The surface we are looking at belongs to a LuxR family transcriptional regulator from Streptomycetaceae. It is a largely hydrophobic, helical patch with a tryptophan on one side and a charged loop on the other.

Here is the target: MVELQAGRREWFCALAWARVLGGQGREADAWETLAPYVATRWWTAVVAAAELLEGWGRIDEAIDLTRTGMEAGHPMALEAYTRLLARHGRAGEAFDLLVPHIHDWVLATALVDVASVAGRDE

And here is our starting minibinder, with 66 residues and two helices: MSLSLEEFARIMRRQLRQILEELIEEAREGGLSEEWVRREYRRHERRARRIFRLYRRLKRREERRQ

Here is the predicted structure of the unmutated complex.
Amino acid sequence: MVELQAGRREWFCALAWARVLGGQGREADAWETLAPYVATRWWTAVVAAAELLEGWGRIDEAIDLTRTGMEAGHPMALEAYTRLLARHGRAGEAFDLLVPHIHDWVLATALVDVASVAGRDE
Amino acid sequence: MSLSLEEFARIMRRQLRQILEELIEEAREGGLSEEWVRREYRRHERRARRIFRLYRRLKRREERRQ
């Protein structure tokens, strides 16, 4: 558990530091801080990094990054990806991706929210 | 959408029962009121109804295309 425990502490510190750097306008340094975690394709790191990119206005990069996290198959990555798509004019695509997952409570919740944005609620 | 509407409704009701149990336990541990539990449960119940209506619509659309 030492390795897992140490990794968790390092992650929380890295994320906090990257957010500080981003707030200072040091986007390249913030990214470099998270890059080792993103490279492992760990869904938590990918989503956090995508949120930074989104906040910096780099929407296409954020979408591409979360798509990679979605390919890892984790339900929370799919939720993050589809909600990101919906926020940026691709709600129809998000809807289509979520329909097969209507039996999963979390993804079904995302689906009805996305359906509203896509105008498919009725 | 392989499940019948009745089967899907049973799954949704089971999920809501589990959510209620979790809310009651959370309220007990956190000293939260019965009113808090009812308010949170209604939120989930409304969402379940939205999910069910969407499933029903999608299932009917699928059947018409066949």

Nothing here is measured in a lab: the structures are predicted, and each effect is judged from a model's assessment of the interface. We build each mutant on the best design so far, the reference, and compare the two. Residues numbered 95 and above are the target's.

## Mutant 1

We change glutamine 15 to isoleucine and arginine 50 to tryptophan, and predicted binding is greatly reduced. In the reference, Gln15 rests on the target's Trp105, while Arg50 lies against Val112, hydrogen-bonds to its backbone and forms a salt bridge with Asp113. The model cannot place the mutant reliably. Tryptophan cannot supply that charge pair, a plausible cause, though either edit could contribute.

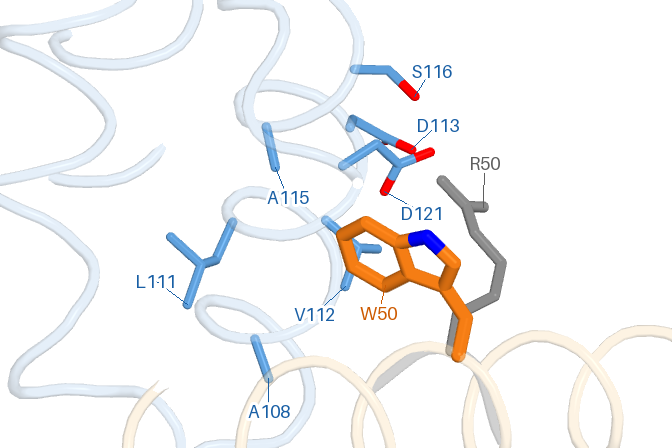
Arginine 50 to tryptophan, overlaid on the reference near Val112 and Asp113, with the old side chain gray, the new orange and target residues blue. Each close-up shows one of several predicted models, with close polar atoms joined by dashes; the description keeps to bonds found in a majority of the models.

## Mutant 2

With arginine 38 to glutamate and arginine 57 to glutamine, predicted binding is improved. Position 38 has no stable target contact in either form. Gln57 keeps the arginine's hydrogen bonds to the backbone of the target's Arg120 and Glu122, while letting go of Asp121. A neutral amide apparently suffices for this loop, although the contacts don't explain the gain. We carry both edits forward.

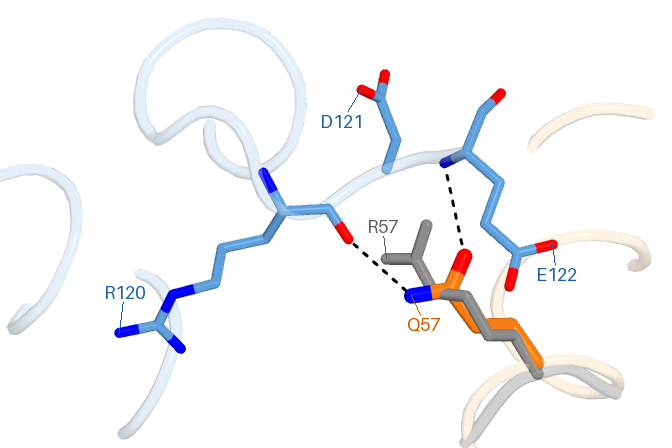
Arginine 57 to glutamine, beside the target's Arg120, Asp121 and Glu122.

## Mutant 3

Arginine 47 to glutamine, with leucine 54 to alanine, is predicted to be severely damaging. In this reference, Arg47 touches the target's Thr109 and pairs with Asp113, and Leu54 sits against Phe95 and Leu111. No dependable arrangement emerges for the mutant. We have removed a charge and hydrophobic bulk together, and either loss could matter.

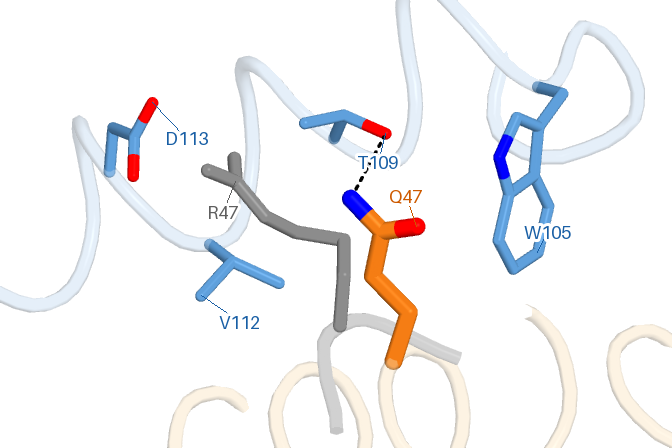
Arginine 47 to glutamine, near the target's Trp105, Thr109 and Asp113.

## Mutant 4

Next come glutamine 15 to lysine and histidine 44 to asparagine, and the mutant is predicted to bind more tightly. Both positions, one on each helix, stay against the target's Trp105. Elsewhere, the binder's Leu58 picks up Phe95, and Met12 slips off Trp105. Lysine's long, positively charged side chain may suit an aromatic ring, but we cannot separate the edits. Both join the reference.

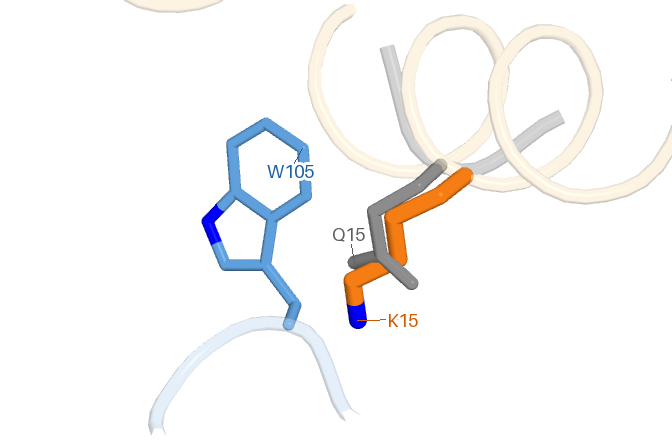
Glutamine 15 to lysine, beside the target's Trp105.

## Mutant 5

Changing isoleucine 51 to alanine and leucine 54 to isoleucine makes the design far less likely to bind, by the model. The original pair covers the middle of the target's patch: Ile51 meets Trp105, Ala108 and Val112, and Leu54 meets Leu111 and Val112. The mutant's placement is uncertain. Alanine probably leaves a hollow, and isoleucine, branching nearer the backbone, may fit poorly in leucine's space.

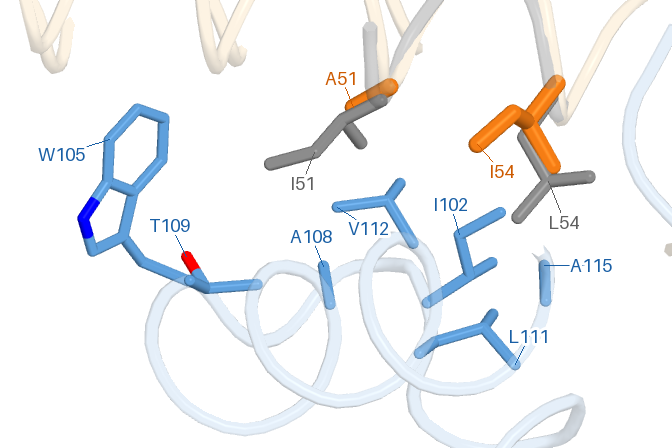
Isoleucine 51 to alanine and leucine 54 to isoleucine, overlaid on the reference near the target's Trp105, Ala108, Leu111 and Val112.

## Mutant 6

After tyrosine 41 to phenylalanine and phenylalanine 52 to tyrosine, predicted binding is essentially unchanged. Neither position on the second helix engages the target consistently, before or after, so removing one hydroxyl and adding another presumably goes unnoticed at the interface. We keep the existing reference.

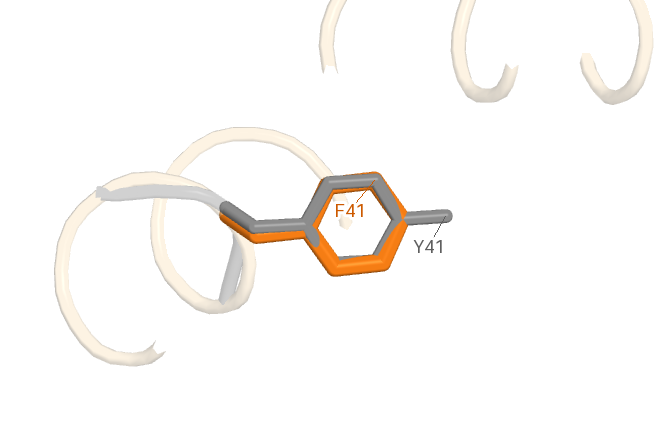
Tyrosine 41 to phenylalanine, with no target residue near enough to draw.

## Mutant 7

The pairing of isoleucine 11 to methionine and arginine 61 to glutamate is computed to be favorable. Met11 reaches the target's His103, where isoleucine has no lasting contact. Arg61 only grazes Arg120, and its replacement sits near Glu122, negative beside negative. Methionine's longer reach may outweigh that repulsion, but neither edit is tested alone. Both go forward.

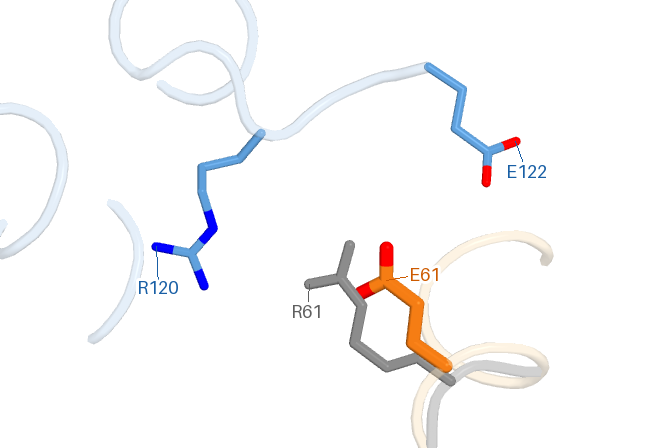
Arginine 61 to glutamate, near the target's Arg120 and Glu122.

## Mutant 8

Now take asparagine 44 to tyrosine and glutamine 57 to histidine: predicted binding is reduced. Position 44 still leans on the target's Trp105. His57 keeps the hydrogen bond to the backbone of Arg120 but loses the one to Glu122, perhaps because a rigid ring cannot span the loop as glutamine does.

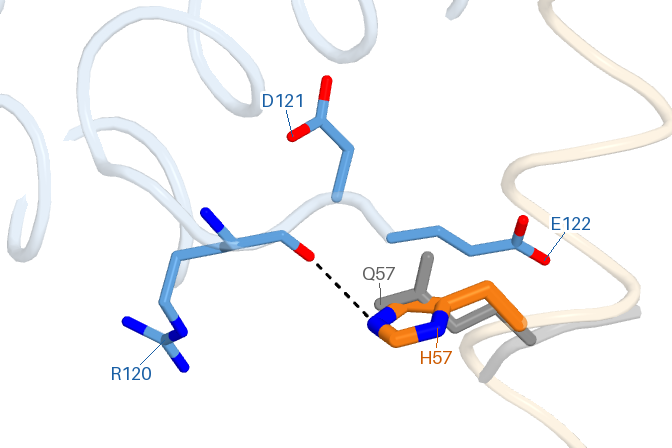
Glutamine 57 to histidine, beside the target's Arg120, Asp121 and Glu122.

## Mutant 9

With phenylalanine 8 to leucine and tyrosine 55 to glutamate, the design is predicted to bind much more weakly. In the reference, these two rings meet the target's Ile102 from different helices. The model finds no convincing complex for the mutant. Shrinking one partner of a hydrophobic residue and charging the other would plausibly undo that packing.

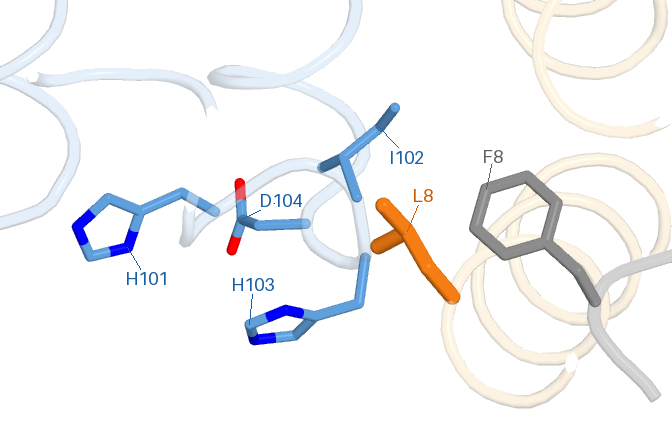
Phenylalanine 8 to leucine, overlaid on the reference near the target's Ile102 and His103.

## Mutant 10

Isoleucine 19 to methionine, with leucine 54 to valine, is computed to be strongly unfavorable. Met19 stays on the target's Trp105, but the shorter Val54 holds only Leu111 and loses Val112. Farther off, the binder's Lys15 leaves Trp105, and Gln57 loses part of its hold on the loop. This suggests that leucine's shape helps seat the whole helix, though methionine may share the blame.

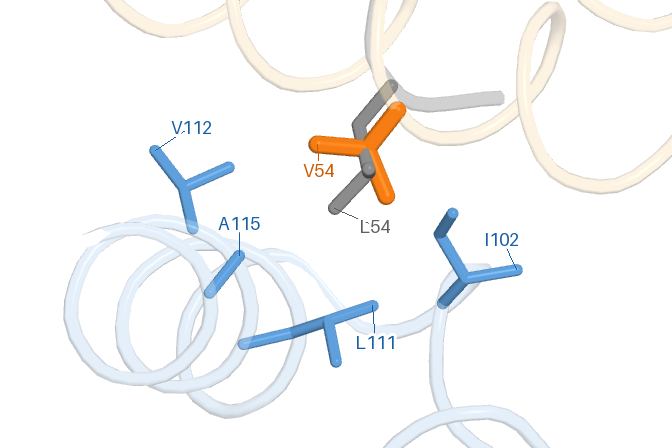
Leucine 54 to valine, near the target's Leu111 and Val112.

## Mutant 11

We change methionine 11 to phenylalanine and arginine 50 to isoleucine, and predicted binding is sharply reduced. Phe11 still touches the target's His103, and Ile50 still touches Val112, but the salt bridge to Asp113 is gone. The binder's Ile51 and Gln57 also shed contacts. Hydrophobic packing at position 50 seems a poor substitute for charge.

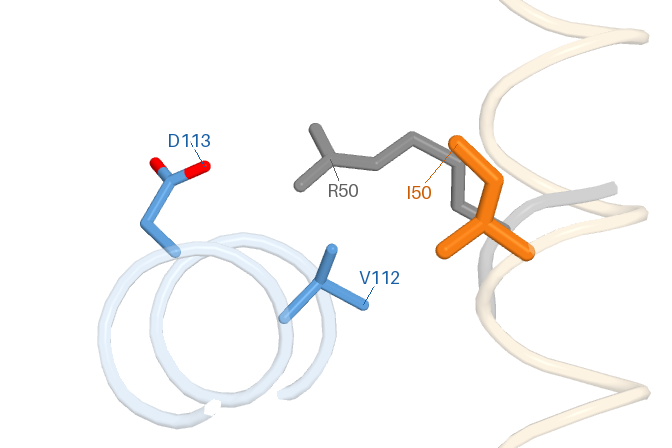
Arginine 50 to isoleucine, beside the target's Val112 and Asp113.

## Mutant 12

Phenylalanine 8 to isoleucine and arginine 60 to histidine are together predicted to be very damaging. Ile8 falls short of the target's Ile102, His60 gives up a glancing contact with Glu122, and Gln57 no longer nestles against the loop. Since Arg60 has so little contact to lose, the missing ring is the likelier cause.

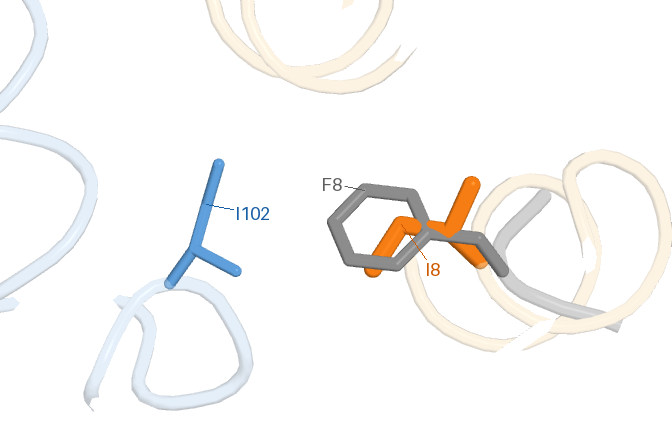
Phenylalanine 8 to isoleucine, near the target's Ile102.

## Mutant 13

Given isoleucine 19 to tryptophan and glutamine 57 to lysine, the design is less likely to bind, by the model. Despite its size, Trp19 fails to keep contact with the target's Trp105, and the binder's Lys15 and Arg47 lose that ring too. Lys57 retains only the hydrogen bond to the backbone of Arg120. Either region could account for the result.

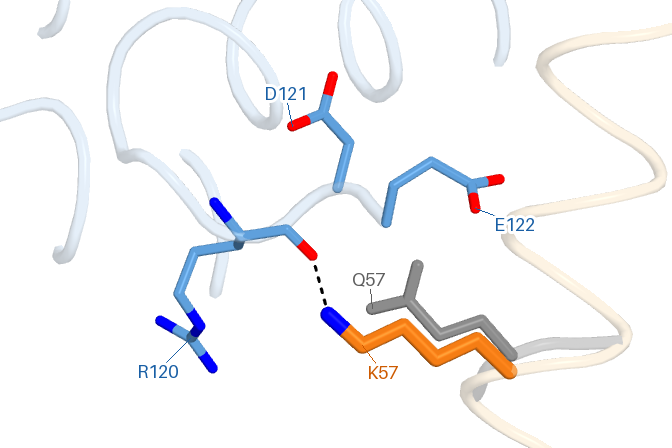
Glutamine 57 to lysine, beside the target's Arg120, Asp121 and Glu122.

## Mutant 14

Here the edits are alanine 48 to proline and arginine 50 to histidine, and predicted binding is greatly reduced. Ala48 normally tucks against the target's Trp105, while Arg50 engages Val112 and Asp113. With no reliable complex to inspect, we reason from chemistry: proline tends to break a helix, and histidine, shorter and mostly neutral, is unlikely to preserve the salt bridge.

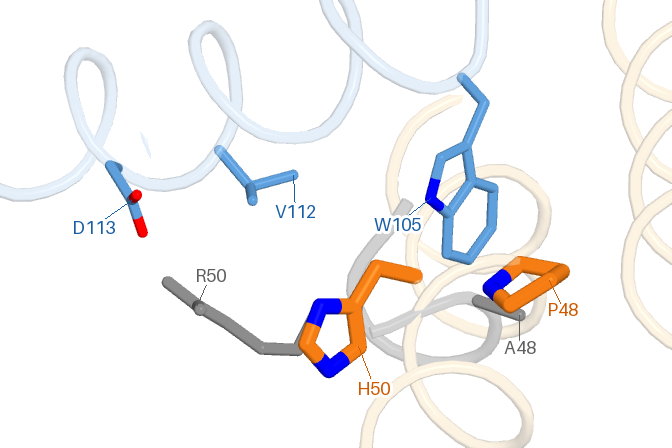
Alanine 48 to proline and arginine 50 to histidine, overlaid on the reference near the target's Trp105, Val112 and Asp113.

## Mutant 15

Methionine 1 to histidine, with leucine 58 to phenylalanine, is computed to be highly unfavorable. Position 1 merely brushes the target either way. Leu58 touches Val99, whereas Phe58 also reaches Phe95, Ile102 and Leu111. Yet its neighbor Gln57 loses both hydrogen bonds to the target's backbone. The larger ring may wedge the helix away from the loop, so more contact need not mean a better fit.

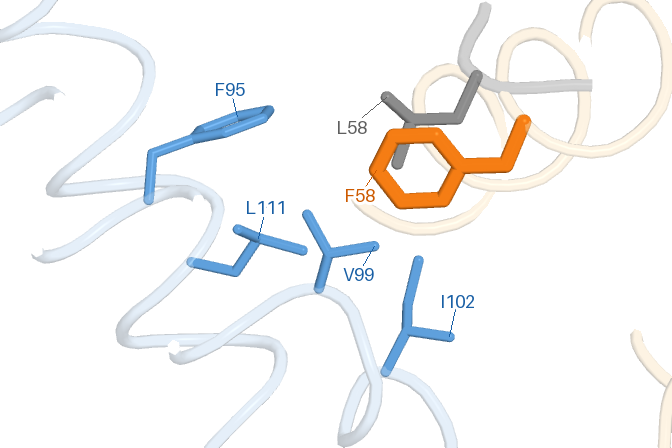
Leucine 58 to phenylalanine, among the target's Phe95, Val99, Ile102 and Leu111.

## Mutant 16

With lysine 15 to aspartate and arginine 50 to tryptophan, the mutant is predicted to bind far more weakly. The model cannot settle on a placement. Aspartate offers the target's Trp105 a short, negative side chain in place of lysine's long one, and tryptophan offers Asp113 no charge. Every replacement of Arg50 so far accompanies a large loss, which implicates the salt bridge without isolating it.

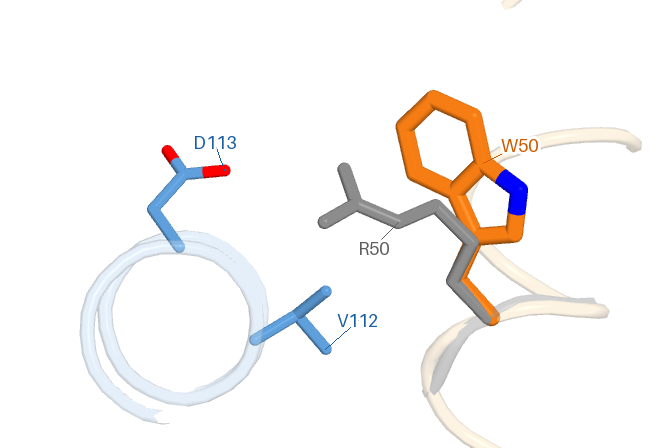
Arginine 50 to tryptophan, beside the target's Val112 and Asp113.

## Mutant 17

Isoleucine 19 to valine and alanine 48 to glutamate are predicted to be tolerated, with no clear change. Both new side chains still meet the target's Trp105, while the binder's Arg47 shifts from that ring to Thr109. Position 48 may be open enough for a carboxylate to reach water. The reference stays as it is.

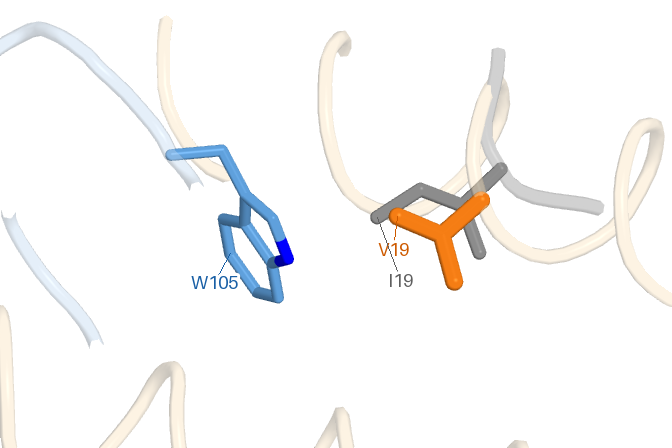
Isoleucine 19 to valine, beside the target's Trp105.

## Mutant 18

When we combine phenylalanine 8 to leucine with arginine 47 to glutamine, predicted binding is reduced. Leu8 still reaches the target's Ile102, and Gln47 touches both Trp105 and Thr109, so the contacts offer no clear explanation. The loss is milder than in mutants 3 and 9, hinting that the edits at positions 54 and 55 matter there.

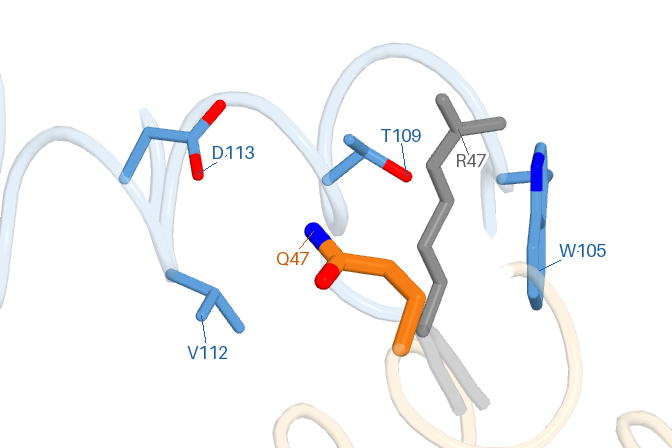
Arginine 47 to glutamine, near the target's Trp105 and Thr109.

## What this target wants

Our best design is mutant 7, predicted to bind far more tightly than the start, in a confidently modelled complex. Its new residues are Met11, Lys15, Glu38, Asn44, Gln57 and Glu61.

Here is its sequence: MSLSLEEFARMMRRKLRQILEELIEEAREGGLSEEWVEREYRRNERRARRIFRLYRQLKREEERRQ

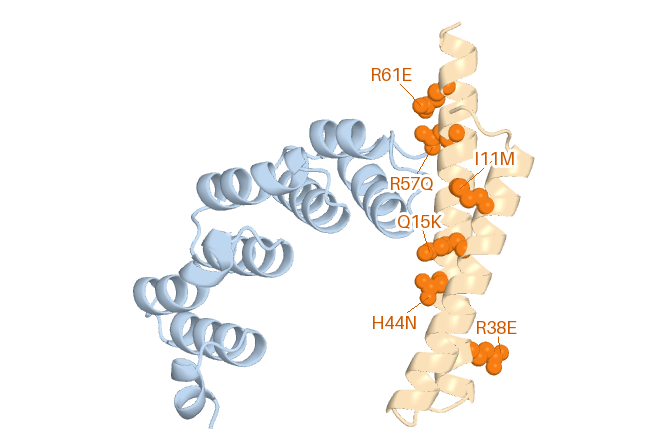
The final complex, with the target pale blue, the binder pale orange and side chains that differ from the start as orange spheres.

Remembering that the edits come in pairs, what do the predictions favor? In the center, they favor closely fitted aliphatic side chains: the binder's Ile51 on the target's Trp105, Ala108 and Val112, Leu54 on Leu111 and Val112, and Leu58 on Val99. Beside these, they favor aromatic Phe8 and Tyr55 against Ile102, with Met11 reaching His103.

They also favor two polar anchors, Arg50 pairing with the target's Asp113 and Gln57 hydrogen-bonding to the loop backbone. Binder positions 12, 15, 19, 44, 47 and 48 surround Trp105, and several accept some variety while the ring stays covered.

The predictions argue against removing the charge at 50, shrinking or reshaping the side chains at 8, 51 and 54, charging 55, putting histidine or lysine at 57, adding large rings at 19 or 58, and placing proline within the second helix.